A binder at this site on the ribonuclease P protein component from Actinomycetota had to satisfy a chemically mixed surface. Small and branched hydrophobic side chains lay among acidic ones on a helical face, while arginines and exposed backbone groups bordered it. The problem for a nanobody was to cover the nonpolar parts without leaving the polar groups beside them short of partners.

Target sequence: MLARENRLRTAEDFRSTMKHGRKATNQHLVIYLNRVDSPHPPRFGFVVAKTVGSAVQRNLVKRRSRAAIRERLSSFQTGDSLVLRALPGLPGLSWNEFLEELDQSLAKLAVSEIR

Starting nanobody sequence: QVQLQESGGGLVQPGGSLRLSCAASGFTDKYAESYWVRQAPEKGLEWVSTIRGKRGSTYYKDSVKGRFTVSRDNAKNTLYLQMNSLKPEDAAQYYCARVQRSPDGGKRSIYRGQGTQVTVSS

Co-folded model of the target and the binder:
């Protein structure tokens, strides 16, 4: 379960993150990361449209995404906003396959930060 | 002052193996998230693998999965990349990279070393 302080809250927060953030696309998910100089803790949002699956499948995706992000909080810093957008097929992945796509996407974004 | 030093690169034939090492010093977190990345001539940096967390979870770029294995020895503060079944497209300068947080804990940076060259040719 993500703490309340780590949740994107408004439609504007989601829209701003997706509009201004850097994007990494994988086969079954897209990650947007907007990194700004701001004191807020890292905040995360999840977009799981009805085309992704049934209500049960969509809830599974949201639950997995929150758990995976919670275990990866050390990869983020103050001022980060991230949106994970699920694509069709994501509910069908195993837990390890889901984590692999997530981590590949996060790593693609991290490459631009290497000094 | 953080430092990373890669070693173990060299010339191998297609199908050969190499083991890269990355010695780290000055980092505050012995379990800091770490990466192998590579750069071919006139190309950008390309992610190869990640090792994360105290449990040491590992992740790989699709084209190296099953051929490369990332590992670490926390007592020696050293990261490894075992590369098997090397292909010409794997030829690159290989860098290890590692997360360091600022003393106040608010920002993180990712540092890399100077790299080690891997050449694959017959």
């Amino acid at each position: 379960m993500l703490a309340r302080e780590n949740r994107l809250r408004t439609a504007e927060d989601f829209r701003s993150t997706m509009k201004h953030g850097r994007k990494a696309t994988n086969q079954h998910l897209v990650i947007y990361l907007n990194r700004v100089d701001s004191p807020h803790p890292p905040r995360f949002g999840f977009v799981v449209a009805k085309t992704v699956g049934s209500a049960v499948q969509r809830n599974l995706v949201k639950r997995r995404s929150r758990a995976a992000i919670r275990e990866r909080l050390s990869s983020f810093q103050t001022g980060d906003s991230l949106v994970l957008r699920a694509l069709p097929g994501l509910p069908g992945l195993s837990w390890n396959e889901f984590l692999e796509e997530l981590d590949q996407s996060l790593a693609k974004l991290a490459v631009s930060e290497i000094r | 002052q953080v430092q990373l030093q890669e070693s173990g690169g060299g010339l191998v034939q297609p199908g050969g193996s190499l083991r890269l090492s990355c010695a780290a010093s000055g980092f505050t977190d012995k379990y800091a998230e770490s990466y192998w990345v590579r750069q071919a001539p006139e190309k950008g940096l390309e992610w190869v693998s990640t090792i994360r967390g105290k449990r040491g979870s590992t992740y790989y770029k699709d084209s190296v999965k099953g051929r490369f294995t990332v590992s670490r020895d926390n007592a020696k503060n050293t990261l490894y990349l075992q590369m098997n079944s090397l292909k010409p497209e794997d030829a690159a300068q290989y860098y290890c990279a590692r997360v360091q947080r600022s003393p106040d804990g608010g920002k993180r940076s990712i540092y890399r070393g100077q790299g080690t060259q891997v050449t694959v040719s017959s």

All structures and outcomes here were computed, so they are a model's predictions of binding and were never measured. Numbering is sequential along each chain and follows no antibody scheme. Each mutant was built on and compared with the template, meaning the best design up to that point, initially the starting nanobody.

The first mutant carried Y59->K in CDR2. The tyrosine had hydrogen-bonded to target R72 and D103 and rested against target L99, E100 and D103. The modelled interface deteriorated sharply, and the mutant could not be placed on the target with confidence. Although lysine might seem a match for the nearby acids, its flexible chain probably could not replace the broad surface of a ring.

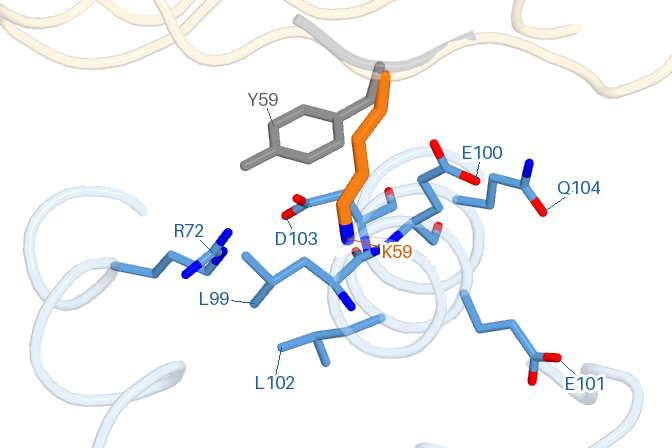
Y59->K laid onto the template's pose near target R72, E100 and D103, with the old side chain gray, the new one orange and target residues blue. Each close-up shows one of several predicted models, with close polar atoms joined by dashes; the discussion ignores those that don't recur across predictions.

Y35->V in CDR1 came together with R101->N in CDR3. Binder Y35 had only grazed target A110, whereas binder R101 had hydrogen-bonded to the backbone of target S74 and F76. The pair was predicted to be strongly deleterious and gave no reliable complex. Asparagine may have been too short to reach that backbone, and valine may have left a gap, but the two effects could not be separated.

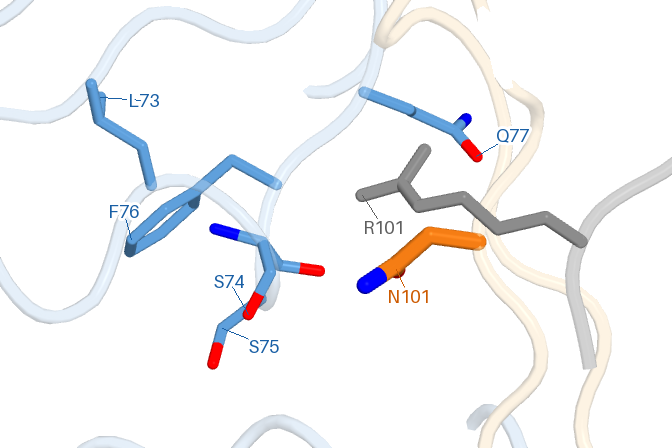
R101->N laid onto the template's pose, beside target S74, S75 and F76.

In CDR1, E33->N replaced a glutamate that had formed a hydrogen bond with target S75. A large deterioration of the modelled interface followed, leaving the binding mode uncertain. Asparagine can also form hydrogen bonds, so the result suggested that the reach or the negative charge of glutamate mattered.

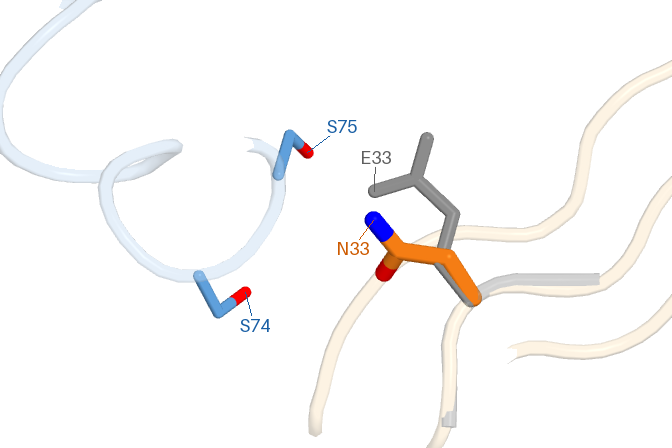
E33->N superimposed on the template's pose, with target S74 and S75.

R108->E reversed a charge in CDR3. The arginine had lain against target S75, hydrogen-bonded to that residue's backbone and formed a salt bridge with target E113, while its own backbone bonded to target Q77. It also sat near the positive charge of target R35. The reversal was predicted to be highly deleterious, and no dependable pose emerged. Any attraction gained toward target R35 was probably outweighed by losing the arginine's contacts and facing target E113 with another acid.

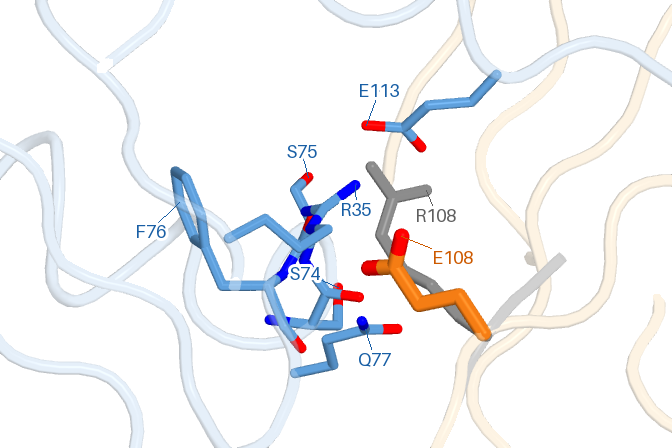
R108->E laid onto the template's pose among target R35, S75, Q77 and E113.

The next mutant combined Y59->L with S109->G in CDR3. The tyrosine had engaged target R72 and the helix around target D103, and the serine had both touched and hydrogen-bonded to target R115. The modelled interface deteriorated severely, with no trustworthy arrangement of the two chains. Leucine may have been a poor substitute for a flat ring, and glycine may have loosened the loop, although neither was tested alone.

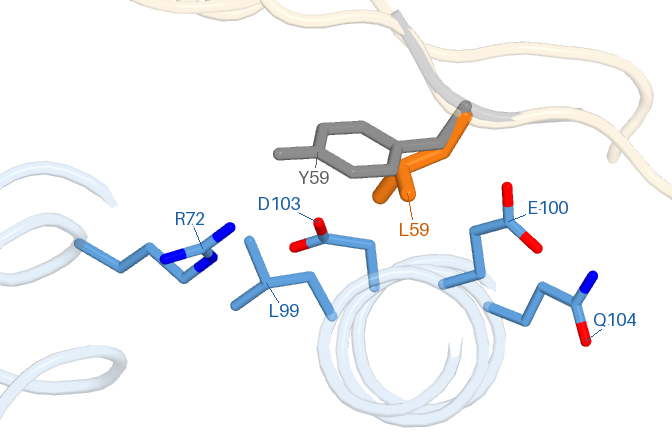
Y59->L superimposed on the template's pose, near target R72, L99, E100 and D103.

Two binder arginines changed at once in R52->K and R108->L. In CDR2, R52 had formed a salt bridge with target D103 while lying against the like-charged target R72; binder R108 had linked target S75, Q77 and E113. Together the substitutions were predicted to be very deleterious, and the model settled on no convincing complex. Lysine kept a charge and leucine some bulk, but both lacked the guanidinium group, whose loss at either position could have been responsible.

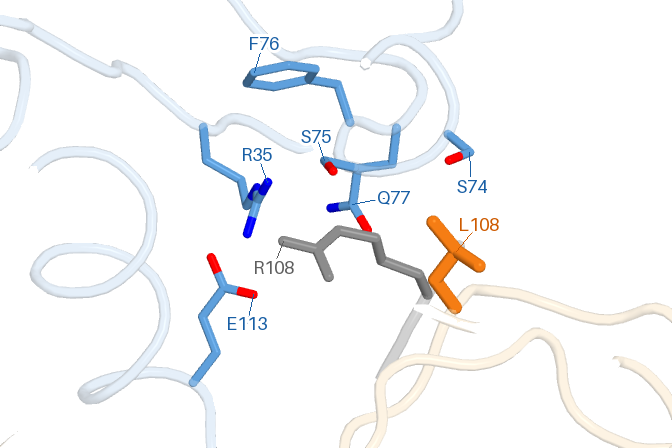
R108->L laid onto the template's pose, with target R35, S75, Q77 and E113.

R108->N put a neutral amide in place of the arginine that had reached the backbone of target S75 and the carboxylate of target E113. The modelled interface deteriorated greatly, and new contacts could not be assigned. Polarity alone appeared insufficient, presumably because spanning those partners took both length and positive charge.

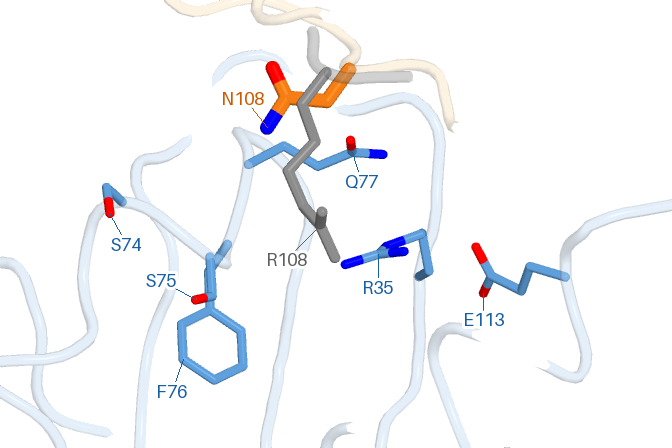
R108->N beside target R35, S75, Q77 and E113.

With Y59->E, an acid replaced the ring that had rested on target L99, E100 and D103 and bonded to target R72. This was predicted to be strongly deleterious, and the nanobody had no well-defined placement. Glutamate could in principle have paired with target R72, but it removed the aromatic surface and probably met repulsion from the two target acids.

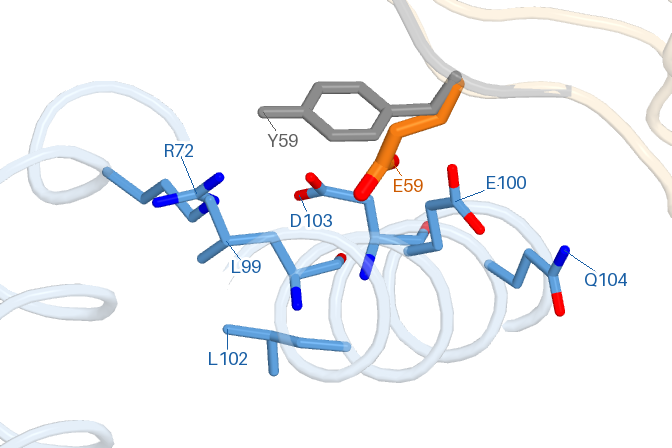
Y59->E superimposed on the template's pose, near target R72, E100 and D103.

Y59->R exchanged the same tyrosine, with its hydrogen bonds to target R72 and D103, for a long side chain with a flat, positive tip. The modelled interface deteriorated by a wide margin, yielding no credible pose. Since charges of both signs had now fared badly here, the missing aromatic ring was the simplest shared explanation.

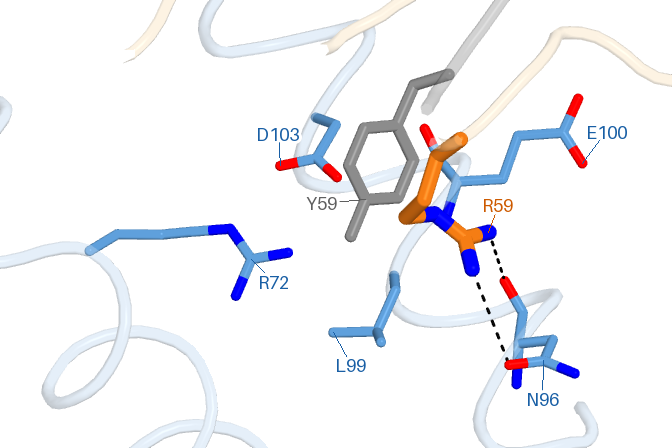
Y59->R with target R72, L99, E100 and D103.

Y35->F removed the hydroxyl from the CDR1 tyrosine that had made only glancing contact with target A110. The modelled interface improved. Phenylalanine settled against target A110, probably because a wholly nonpolar ring could approach the alanine's methyl group without having to accommodate a hydroxyl. This mutant became the template.

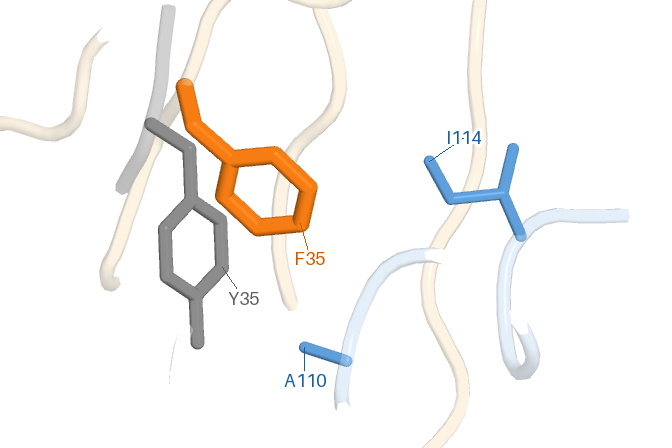
Y35->F next to target A110 and I114.

F35->W then enlarged the ring that lay against target A110. The prediction was that this would be highly deleterious, and no reliable complex was obtained. The indole may have been too bulky for the space that suited a phenyl ring, and the template kept F35.

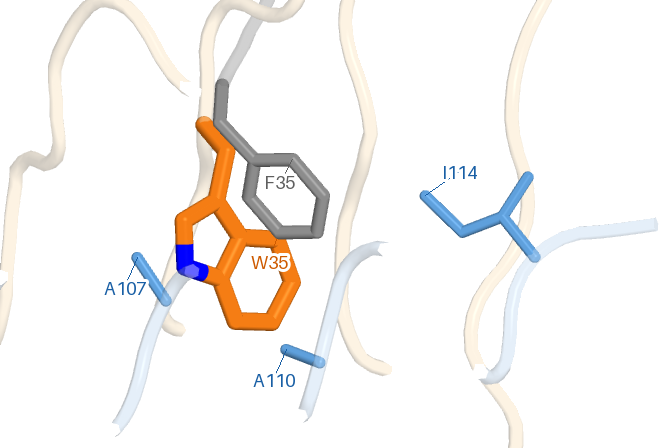
F35->W near target A107, A110 and I114.

R52->M was paired with K107->Q in CDR3. Binder R52 had held its salt bridge to target D103 close to target R72, and binder K107 had merely brushed target Q77. The modelled interface deteriorated. Glutamine gained a hydrogen bond to target Q77, but methionine made only marginal contact with target S75 and D103. The lost salt bridge plausibly outweighed the new bond, though the glutamine could also have carried a cost.

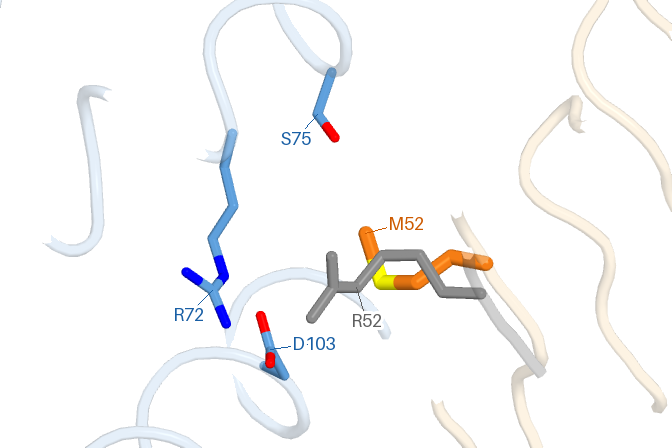
R52->M with target R72, S75 and D103.

On its own, K107->I placed a branched hydrophobic residue where lysine had scarcely reached target Q77. It was predicted to be severely deleterious, and the pose became uncertain. The lysine's sparse contacts did not explain so large an effect; a change in the conformation of CDR3 was one possibility.

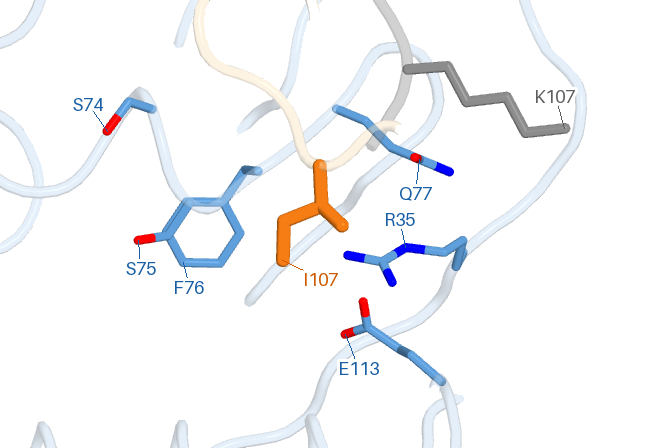
K107->I laid onto the template's pose, near target R35, Q77 and E113.

Y59->F took the hydroxyl off the CDR2 tyrosine, which in this template lay against target E100 and D103 and hydrogen-bonded to the latter. The substitution was predicted to be beneficial. Phenylalanine stayed in contact with target D103 without the hydrogen bond. Set beside the lysine, glutamate, arginine and leucine mutants, this suggested that the ring was the useful part of tyrosine and the hydroxyl was dispensable. F59 joined F35 in the template.

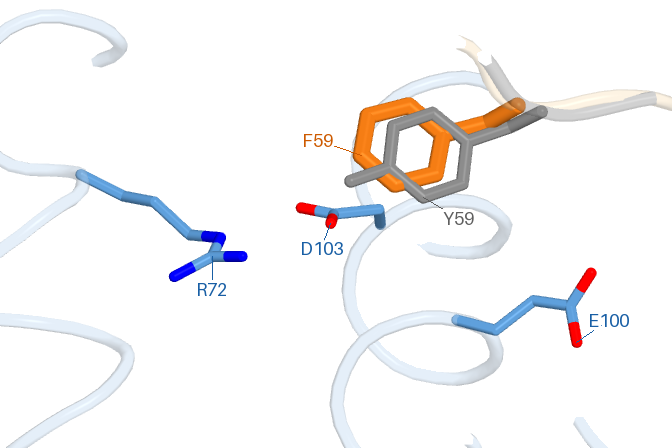
Y59->F beside target R72, E100 and D103.

R52->I removed both the salt bridge with target D103 and the close approach to the positive charge of target R72. The modelled interface deteriorated, and isoleucine managed only a light touch on target S75. As a single substitution, it gave clearer evidence that pairing with the target's aspartate was probably worth more than relief from the neighbouring arginine.

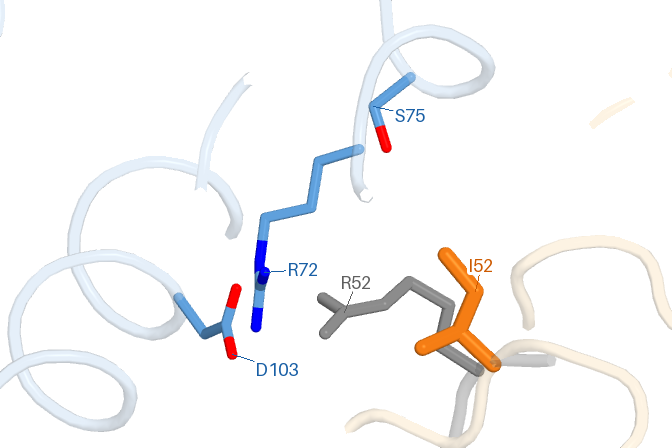
R52->I near target R72, S75 and D103.

Another mutant joined R55->E in CDR2 to G106->S in CDR3. Binder R55 had no persistent contact with the target, while binder G106 had used its backbone to hydrogen-bond with target T78. With this pair the modelled interface improved. Serine preserved the backbone bonds and glutamate likewise found no lasting partner, so the contacts did not account for the gain. Serine might have stiffened the loop, or the charge reversal might have suited an arginine-rich target at longer range. Neither could be credited alone, and both were carried into the template.

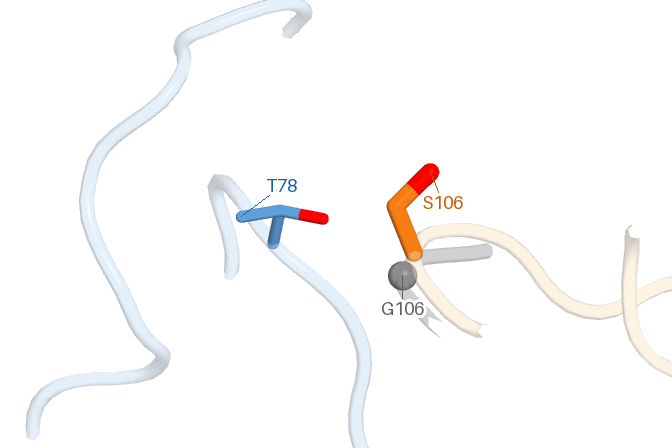
G106->S next to target T78.

T50->I introduced a larger, nonpolar side chain at a CDR2 position that had only just reached target A107. The change was predicted to be deleterious. Isoleucine did fit against target A107, but the hydrogen bond from the backbone of binder Y60 to target Q104 disappeared. The extra bulk may have nudged the neighbouring strand away from the helix, so that a local gain came at a cost elsewhere.

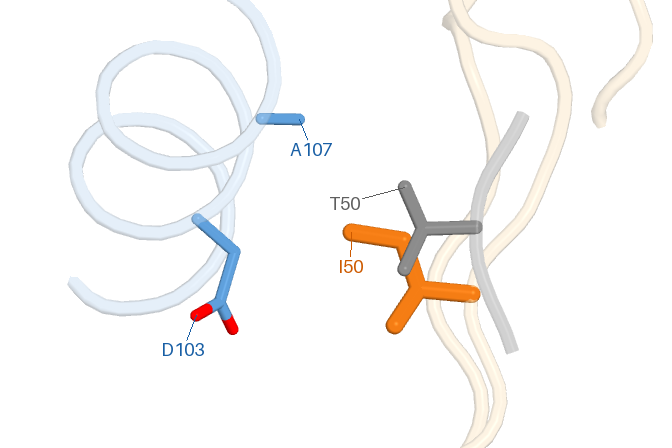
T50->I with target D103 and A107.

At the base of CDR3, A97->W replaced a methyl group that had nestled against target I114. The modelled interface deteriorated markedly. The nanobody adopted a different pose, in which tryptophan lay against target P39. The original arrangement most likely had no room for an indole beside target I114.

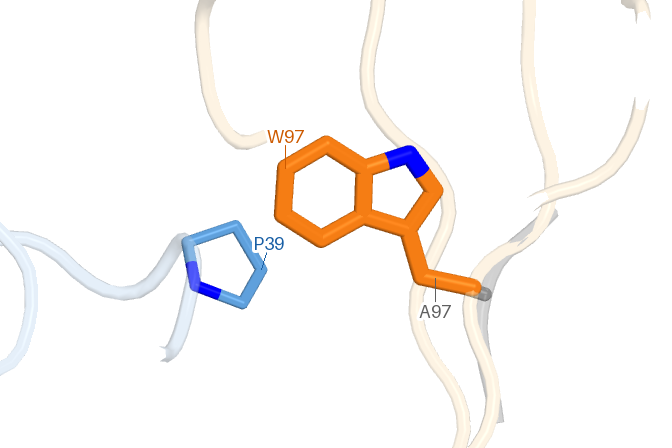
A97->W near target P39, with the template nanobody laid onto the mutant's pose.

R108->T offered a short, hydroxyl-bearing side chain in place of the arginine that still contacted target S75, Q77 and E113. It was predicted to be strongly deleterious, with no secure placement on the target. Like the other replacements here, threonine lacked the length and positive charge that the position appeared to need, even in a template improved elsewhere.

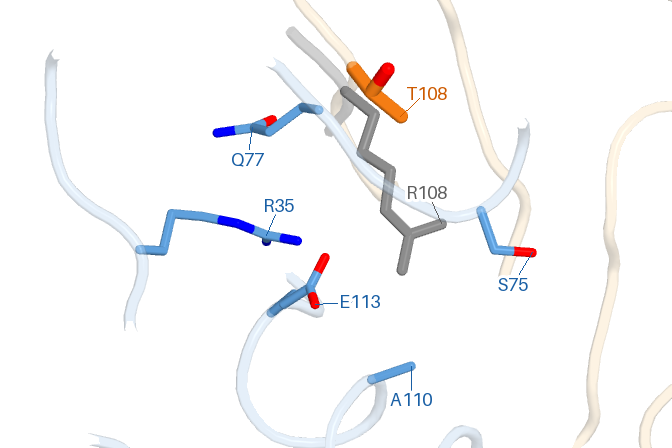
R108->T laid onto the template's pose among target R35, S75, Q77 and E113.

The best design overall carried Y35->F, R55->E, Y59->F and G106->S. Its interface was modelled with confidence and was predicted to be far better than that of the starting nanobody.

Final nanobody sequence: QVQLQESGGGLVQPGGSLRLSCAASGFTDKYAESFWVRQAPEKGLEWVSTIRGKEGSTFYKDSVKGRFTVSRDNAKNTLYLQMNSLKPEDAAQYYCARVQRSPDGSKRSIYRGQGTQVTVSS

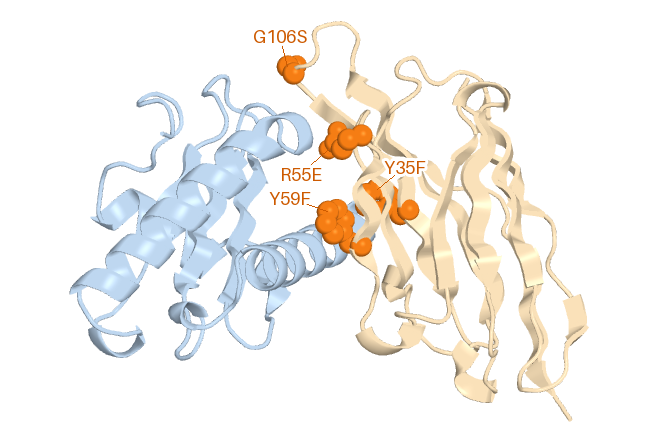
The whole final complex, with the target pale blue, the binder pale orange and the side chains that differ from the start shown as orange spheres.

The predictions favored a closely fitted nonpolar cover for target A107, A110, V111 and I114. In the binder this came from F35, A97 and I110 together with framework V37, L45 and W47, of which only positions 35 and 97 were varied. Phenylalanine was preferred at binder position 35, and also at position 59, where a plain aromatic ring against target D103 did better than a charged side chain.

Around that cover, the predictions favored long, charged side chains on the binder: R52 for target D103, R108 for target E113 and the backbone of target S75, and E33 for target S75. Binder R101, bonded to the backbone of target S74 and F76, probably belonged with them, although it was changed only in a pair. Binder K107 also appeared worth keeping and formed a salt bridge with target D37 in the final model, while binder E55 and S106 were supported only as a combination. The changes predicted to be best avoided were tryptophan at binder position 35 or 97, isoleucine at 50 or 107, loss of the ring at 59, and shorter or uncharged replacements for the residues that reached the target's acids and backbone.